# Fitting a nanobody to a Sporosarcina DUF1033 protein

Acidic side chains lie beside aromatic rings and exposed backbone at this site on a DUF1033 family protein from Sporosarcina. A binder must cover the nonpolar surface while giving partners to the polar groups it takes away from water.

Target sequence: MYEVIYMKADYEPWWMFEGWEEMVRLRQSFEELEEAIAFANSIMDEMRGCFSKEKTRKEAFTAFWNPGESTYCDGCDDDMQLYHGVFMLHDKKPFCFVKEK

Starting nanobody: QWQLVESGGGLVQAGGSLRLSCTASGFTRRIKIMGWYRQTAGNEREWVAIIRYGRDARYADSVKGRFTISRDNAKNTVYLQMNSLKPEDTAVYYCAAKQYPKSTGEEIEYWGQGTPVTVSS

The two are predicted to dock like this:
């Protein structure tokens, strides 16, 4: 079981802080890895059209953001940068699918 | 000029406890994430525990239930209470601080010099 995750949070997706599941905006399941990769890549292509910044960590997580897109954090008394995260799970664990070299 | 000053490392018997501290100074902006990483010879630096400003902590599975991270925001200080220490916990422990400039949103990493911890059997 492969799942493609899109989440929107005030932290990059590779941190996976407790409660990250509540930040998920899209979660799509696939039986075939090839279909999951194609779907994840299509989402990432759309994100590249909308966001000026992008970073990949641990070969599994990609964050997209525009500097200045933020949300107010009352416990921090400050605006916190928002990140749009894309990653894949295989059997509920992060799956390395973003290998560029 | 920024500094991260670590203390509390040393030699301890297995089953013992140590408390690490790290004080940040010279930072003009709030430090979003502080934490502890560790490194053994021939290996990459690995994550141990992190804590967000005004938010919760997160732990590596290998230390859950034994280590506790805490943060004093007024003093810009992070602590790591290490209990029930095992020989496998022997490493150089590094304080980490992470800032995110509003102009870029990109993570900037700051590292301390490291404090050695040796757990003897």
């Amino acid at each position: 079981m492969y799942e493609v995750i899109y989440m929107k949070a005030d932290y990059e997706p590779w941190w996976m802080f407790e409660g990250w599941e509540e930040m998920v905006r899209l979660r799509q399941s696939f039986e075939e890895l090839e279909e999951a990769i194609a779907f994840a890549n299509s989402i990432m292509d759309e994100m590249r059209g909308c966001f000026s910044k992008e970073k990949t960590r641990k070969e599994a997580f990609t964050a997209f953001w525009n500097p200045g897109e933020s949300t107010y954090c009352d416990g921090c008394d400050d605006d916190m940068q928002l990140y749009h995260g894309v990653f894949m799970l295989h059997d509920k664990k992060p799956f390395c699918f973003v290998k560029e070299k | 000029q920024w500094q991260l000053v670590e203390s509390g490392g040393g030699l301890v018997q297995a089953g013992g406890s140590l408390r690490l501290s790290c004080t940040a100074s010279g930072f003009t902006r709030r430090i979003k994430i502080m934490g502890w990483y560790r490194q053994t010879a021939g290996n990459e630096r690995e994550w141990v525990a992190i804590i967000r400003y005004g938010r919760d902590a997160r732990y590596a599975d290998s230390v859950k239930g034994r280590f506790t991270i805490s943060r004093d925001n007024a003093k810009n200080t992070v602590y790591l209470q290490m209990n029930s220490l095992k020989p496998e916990d022997t490493a150089v422990y590094y304080c980490a601080a992470k800032q995110y400039p509003k102009s870029t949103g990109e993570e900037i990493e700051y590292w301390g010099q490291g404090t050695p911890v040796t757990v003897s059997s």

Numbering runs sequentially along each chain, without an antibody scheme. All structures and binding outcomes here are computed, not measured. Each candidate is made from the working design, the best so far, and compared with it.

## I50W + R58T + Y100E

The candidate with I50W + R58T + Y100E ranks lower than the start. In CDR2, Arg58 hydrogen-bonds to the backbone of target Trp15 and Met16, whereas Thr58 only grazes the surface. Trp50 keeps target Trp15 but loses Phe17. In CDR3, Glu100 gives up the tyrosine's hydrogen bonds to target Glu12 and Trp15. Any of these losses could contribute.

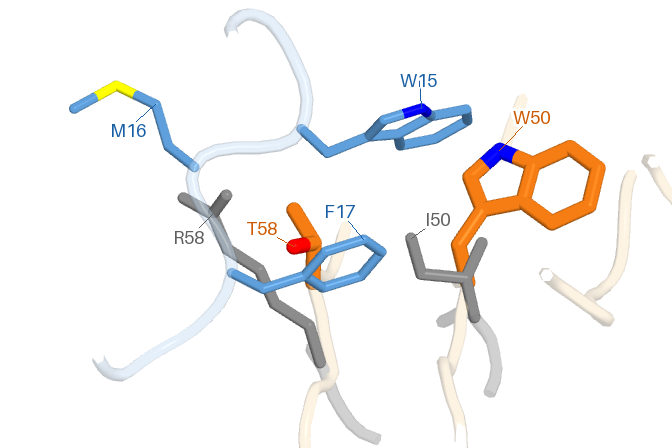
R58T and I50W near target Trp15, Met16 and Phe17, with old side chains gray, new ones orange and target residues blue. In every panel, a dashed line is a polar contact in that particular model; some don't hold up in repeat predictions, and the text doesn't count them.

## R52H

R52H is predicted to bind more tightly and becomes the working design. Arginine forms a salt bridge with target Asp10 and rests on Phe17. Histidine hydrogen-bonds to Asp10 instead, keeps Phe17 and adds Tyr11, while binder Ala57 gains a backbone hydrogen bond with target Glu18. A compact polar ring probably suits an acid flanked by aromatics.

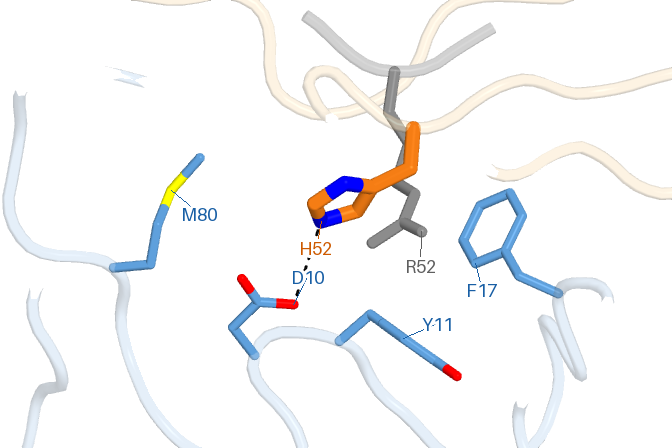
R52H beside target Asp10, Tyr11 and Phe17.

## R58F

R58F scores far below the working design. Phenylalanine still touches target Phe17, but loses Met16 and cannot replace arginine's hydrogen bond to the Trp15 backbone. Binder His52 also lets go of target Asp10 and Tyr11. Nonpolar contact alone seems insufficient here.

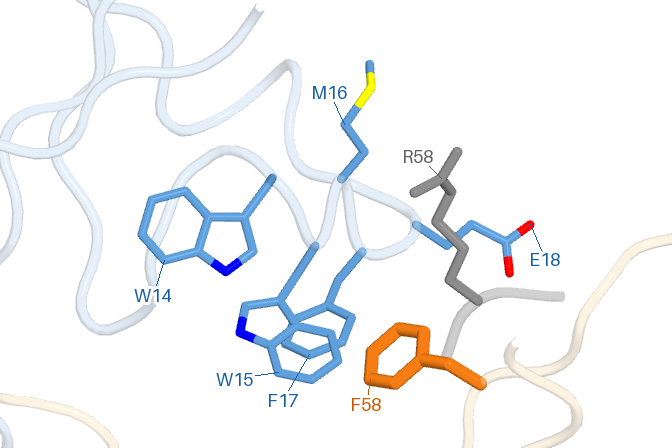
R58F beside target Trp15, Met16 and Phe17.

## R58G + Y59F + K98P

With R58G + Y59F + K98P, the nanobody is expected to be a weaker binder. Gly58 loses the arginine's contacts, Phe59 loses a marginal touch on target Glu18, and Pro98 meets target Trp15 as lysine does. The missing side chain at 58 is a plausible cause, though it is not isolated.

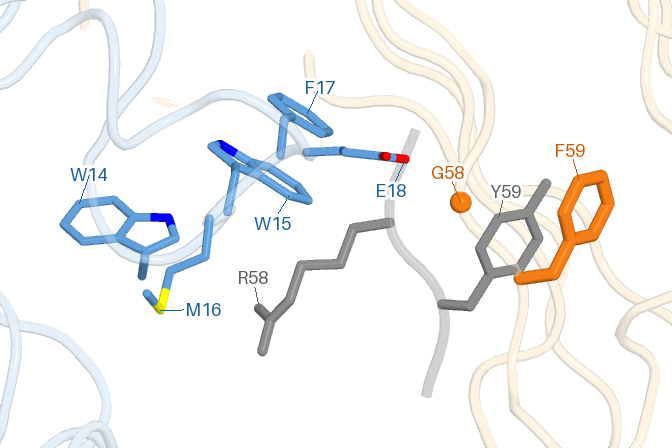
R58G and Y59F along target residues Trp14 to Glu18.

## G105S

G105S ranks lower. The backbone of this CDR3 glycine hydrogen-bonds to target Tyr83, but with serine the nanobody shifts and the residue merely brushes target Lys55. Binder Lys32 and His52 lose their hydrogen bonds to target Asp10. Even a small side chain may disturb the loop's fit.

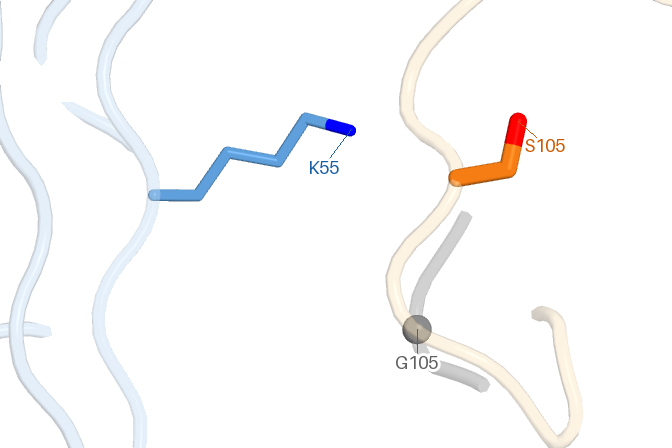
G105S near target Lys55, with the old binder laid onto the new pose.

## R58Y

R58Y is predicted to bind more weakly. Like phenylalanine, tyrosine lies against target Phe17 without bonding to the Trp15 backbone, and binder His52 again loses target Asp10 and Tyr11. The hydroxyl can donate a hydrogen bond, but the rigid ring presumably holds it out of position.

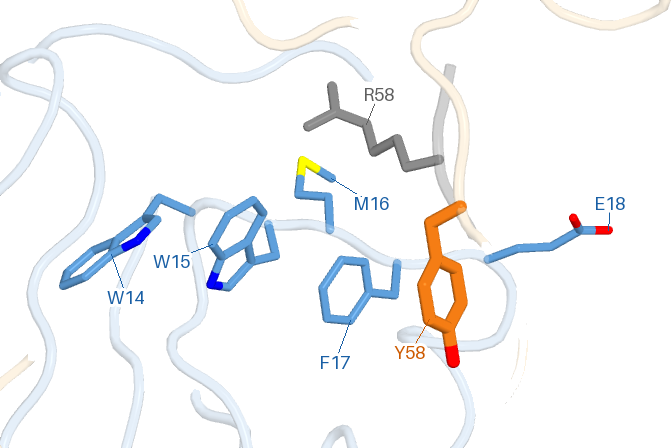
R58Y beside target Trp15, Met16 and Phe17.

## R58N + K98V + K102R

Together, R58N + K98V + K102R score below the working design. Asn58 hydrogen-bonds to the backbone of target Trp15 and Met16, and Val98 retains contact with Trp15. However, Arg102 loses the lysine's salt bridge to target Asp78 despite keeping its charge, and binder His52 loses its bond to target Asp10. A combined result like this cannot judge each edit.

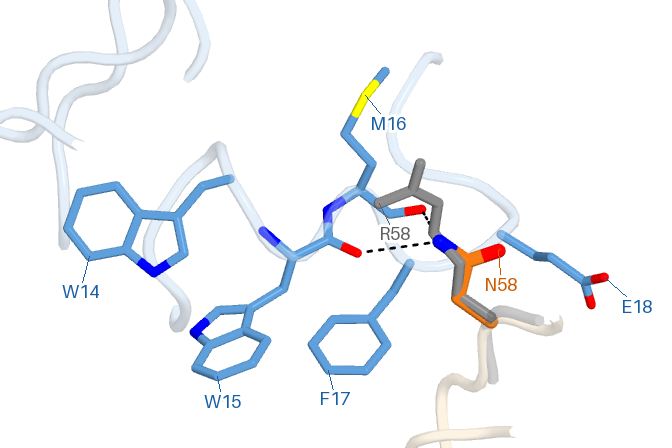
R58N along target residues Trp14 to Glu18.

## Y100Q

Y100Q ranks far lower. Glutamine preserves the hydrogen bond to target Glu12, but neither the bond to Trp15 nor the packing against Glu12 and Tyr83. The salt bridge from binder Glu106 to target Lys53 also disappears. Tyrosine's value probably comes from combining a broad ring with a polar tip.

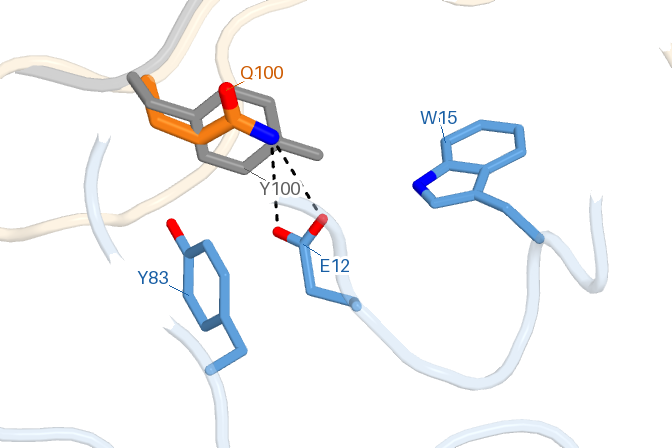
Y100Q among target Glu12, Trp15 and Tyr83.

## G105K

G105K is expected to be a far weaker binder. The complex cannot be modelled reliably, so no new contacts can be read. A long side chain may simply not fit where the glycine backbone approaches target Tyr83.

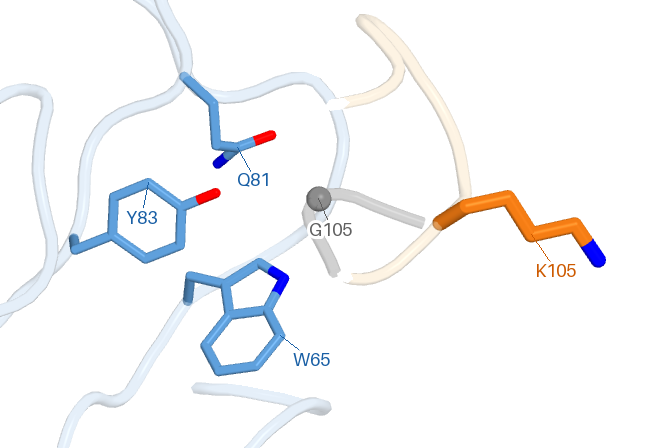
G105K laid onto the earlier design's pose, near target Trp65, Gln81 and Tyr83.

## K32N + H52L + T104Y

The combination K32N + H52L + T104Y scores far below the working design, again without a dependable pose. Before the edits, Lys32 bonds to the backbone of target Asp10, His52 bonds to that same aspartate, and the Thr104 backbone bonds to target Trp65. With every CDR altered, the damage cannot be assigned to one edit.

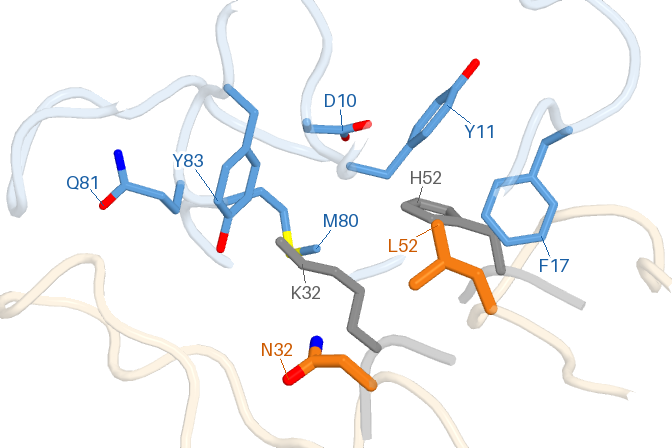
H52L and K32N with target Asp10, Tyr11, Phe17 and Met80.

## R58N

On its own, R58N ranks higher and is carried forward. Arginine in the working design bonds to the backbone of target Trp15, while asparagine engages Met16's backbone as well, though it loses packing on Phe17. The short amide appears well matched to this exposed backbone. The earlier combination therefore probably suffers from K98V, K102R or both.

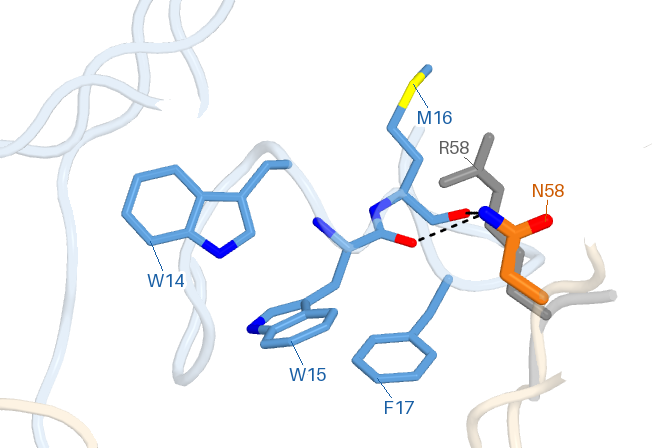
R58N beside target Trp15, Met16 and Phe17.

## R30Y + I51W + K102I

R30Y + I51W + K102I is predicted to bind more weakly. Tyr30 trades a hydrogen bond to the target's Gly75 backbone for packing on Asp78 and Met80, and Trp51 finds no lasting partner. Ile102 gains a backbone bond with target Gly68 but gives up the Asp78 salt bridge. Binder His52 also loses its bond to target Asp10. These mixed changes point to no single cause.

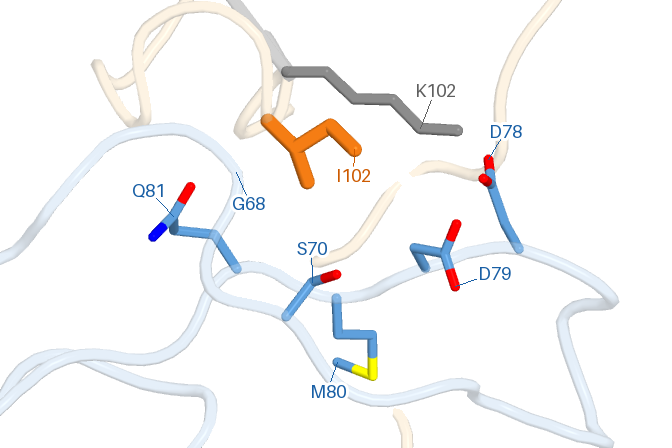
K102I near target Gly68, Asp78, Asp79 and Gln81.

## N58V

N58V scores far below the working design. Valine touches target Phe17, but its side chain cannot hydrogen-bond to the Trp15 and Met16 backbone. Farther away, binder Tyr100 loses its bond to target Trp15, and binder Glu107 its salt bridge to target Arg57. Since valine is also small, asparagine's advantage likely depends on its polarity.

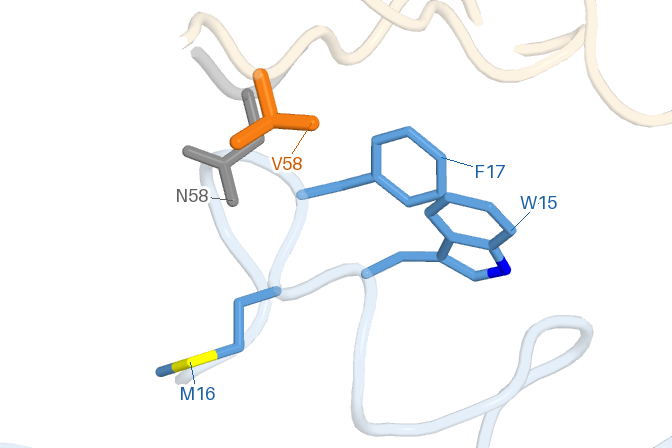
N58V beside target Trp15, Met16 and Phe17.

## A57V

A57V ranks about the same and is not kept. Both residues make a backbone-to-backbone hydrogen bond with target Glu18. That bond uses no side-chain atoms, which may explain the tolerance.

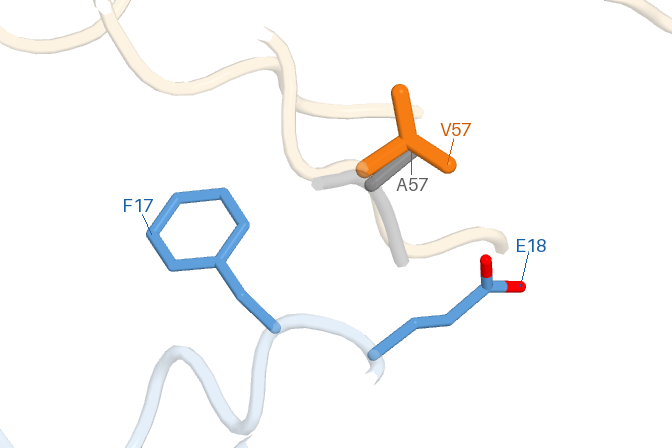
A57V next to target Phe17 and Glu18.

## D56K + A57V + K102P

With D56K + A57V + K102P, the candidate is expected to be a stronger binder and becomes the working design. Asp56 sits near the like charge of target Glu18, whereas Lys56 forms a salt bridge with target Asp10 and leans on Phe17. Val57 keeps its backbone bond. Pro102 loses the salt bridge to target Asp78, which also exchanges binder Arg29 for Arg30 as a partner. Relief of repulsion is a reasonable explanation, but the proline's contribution cannot be separated.

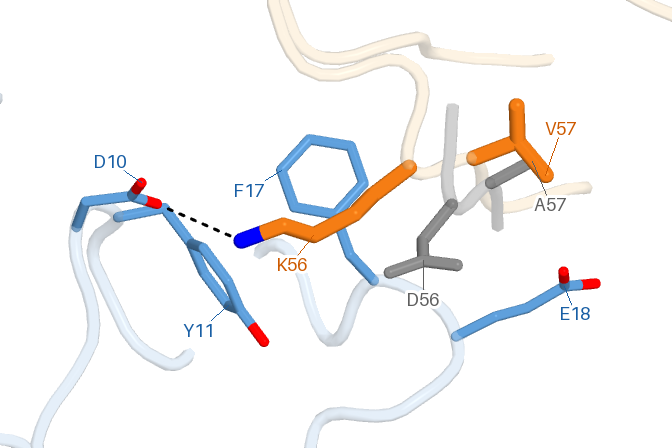
D56K and A57V near target Asp10, Tyr11, Phe17 and Glu18.

## G105N

G105N is predicted to bind far more weakly. The residue's backbone hydrogen bond moves from target Tyr83 to Arg57, and binder His52 slips from the side chain of target Asp10 to its backbone and leaves Tyr11. Taken with serine and lysine, this suggests that the loop needs glycine's small size or backbone freedom.

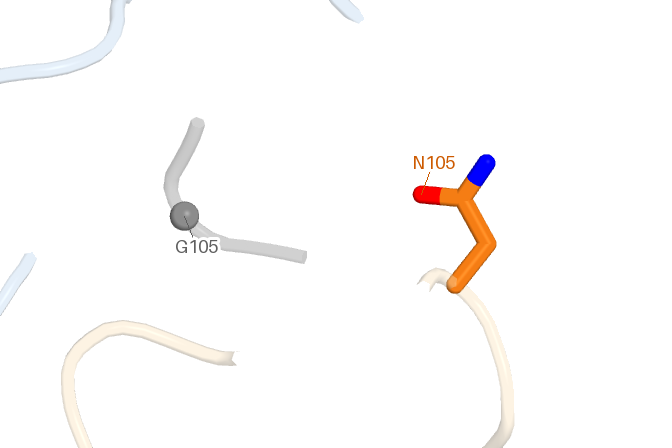
G105N, with the old binder laid onto the new pose.

## K56L

K56L scores about level with the working design, so lysine stays. Leucine gives up the salt bridge to target Asp10 and lies against Tyr11 and Phe17. Nonpolar packing may compensate for the lost charge pair, or what matters most may be the absence of an acid here.

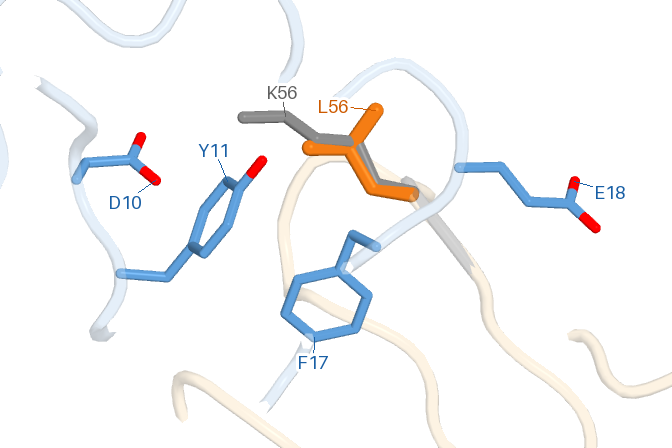
K56L beside target Asp10, Tyr11 and Phe17.

## G54S + K56A + K98V

G54S + K56A + K98V ranks lower. Ser54 settles against target Gly75, Ala56 keeps target Phe17 without the Asp10 salt bridge, and Val98 stays on target Trp15. The nanobody shifts, and its Lys32 and His52 lose their hydrogen bonds to target Asp10. That loosening may explain the result, although no edit is isolated.

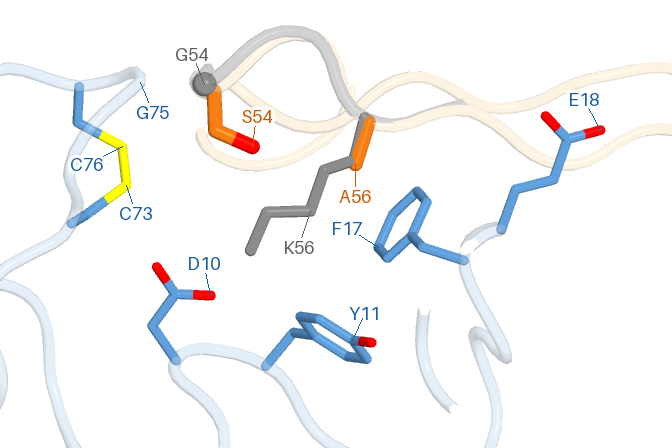
K56A and G54S near target Asp10, Phe17, Gly75 and Cys76.

## The resulting design

The best design carries R52H + D56K + A57V + R58N + K102P. It scores far above the start, and its interface is predicted with confidence.

Final sequence: QWQLVESGGGLVQAGGSLRLSCTASGFTRRIKIMGWYRQTAGNEREWVAIIHYGRKVNYADSVKGRFTISRDNAKNTVYLQMNSLKPEDTAVYYCAAKQYPPSTGEEIEYWGQGTPVTVSS

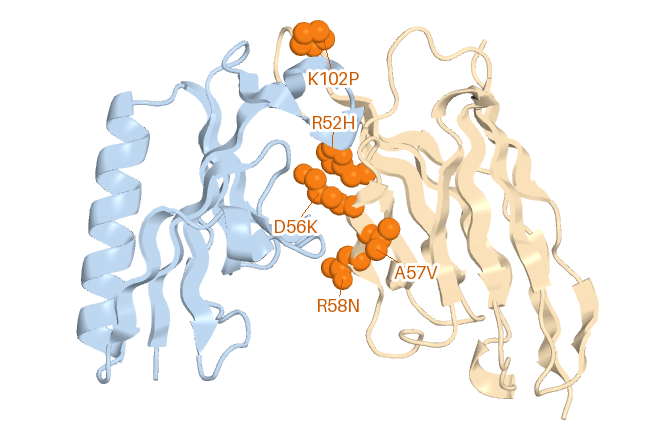
The final complex, with the target pale blue, the binder pale orange and side chains that differ from the start as orange spheres.

## What this target wants from a binder

In CDR2, the predictions favor compact polar side chains: histidine at 52, against target Asp10, Tyr11 and Phe17, and asparagine at 58, bonding to the target's Trp15 and Met16 backbone. Position 56 accepts lysine or leucine, probably in preference to an acid, and 57 accepts alanine or valine.

In CDR3, they favor tyrosine at 100, spanning target Glu12, Trp15 and Tyr83, and glycine at 105. Around these positions, binder Ile33 and Ile50 cover target Trp15 and Phe17, and binder Lys32 holds the target's Asp10 backbone. Binder Arg30, Glu106 and Glu107 pair with target Asp78, Lys53 and Arg57, respectively. None of these supporting residues is tested alone.

The predictions disfavor aromatic or purely nonpolar residues at 58, removing the ring at 100, and adding a side chain at 105. Edits that pull binder His52 off target Asp10 also deserve caution, since that loss recurs among lower-ranked candidates.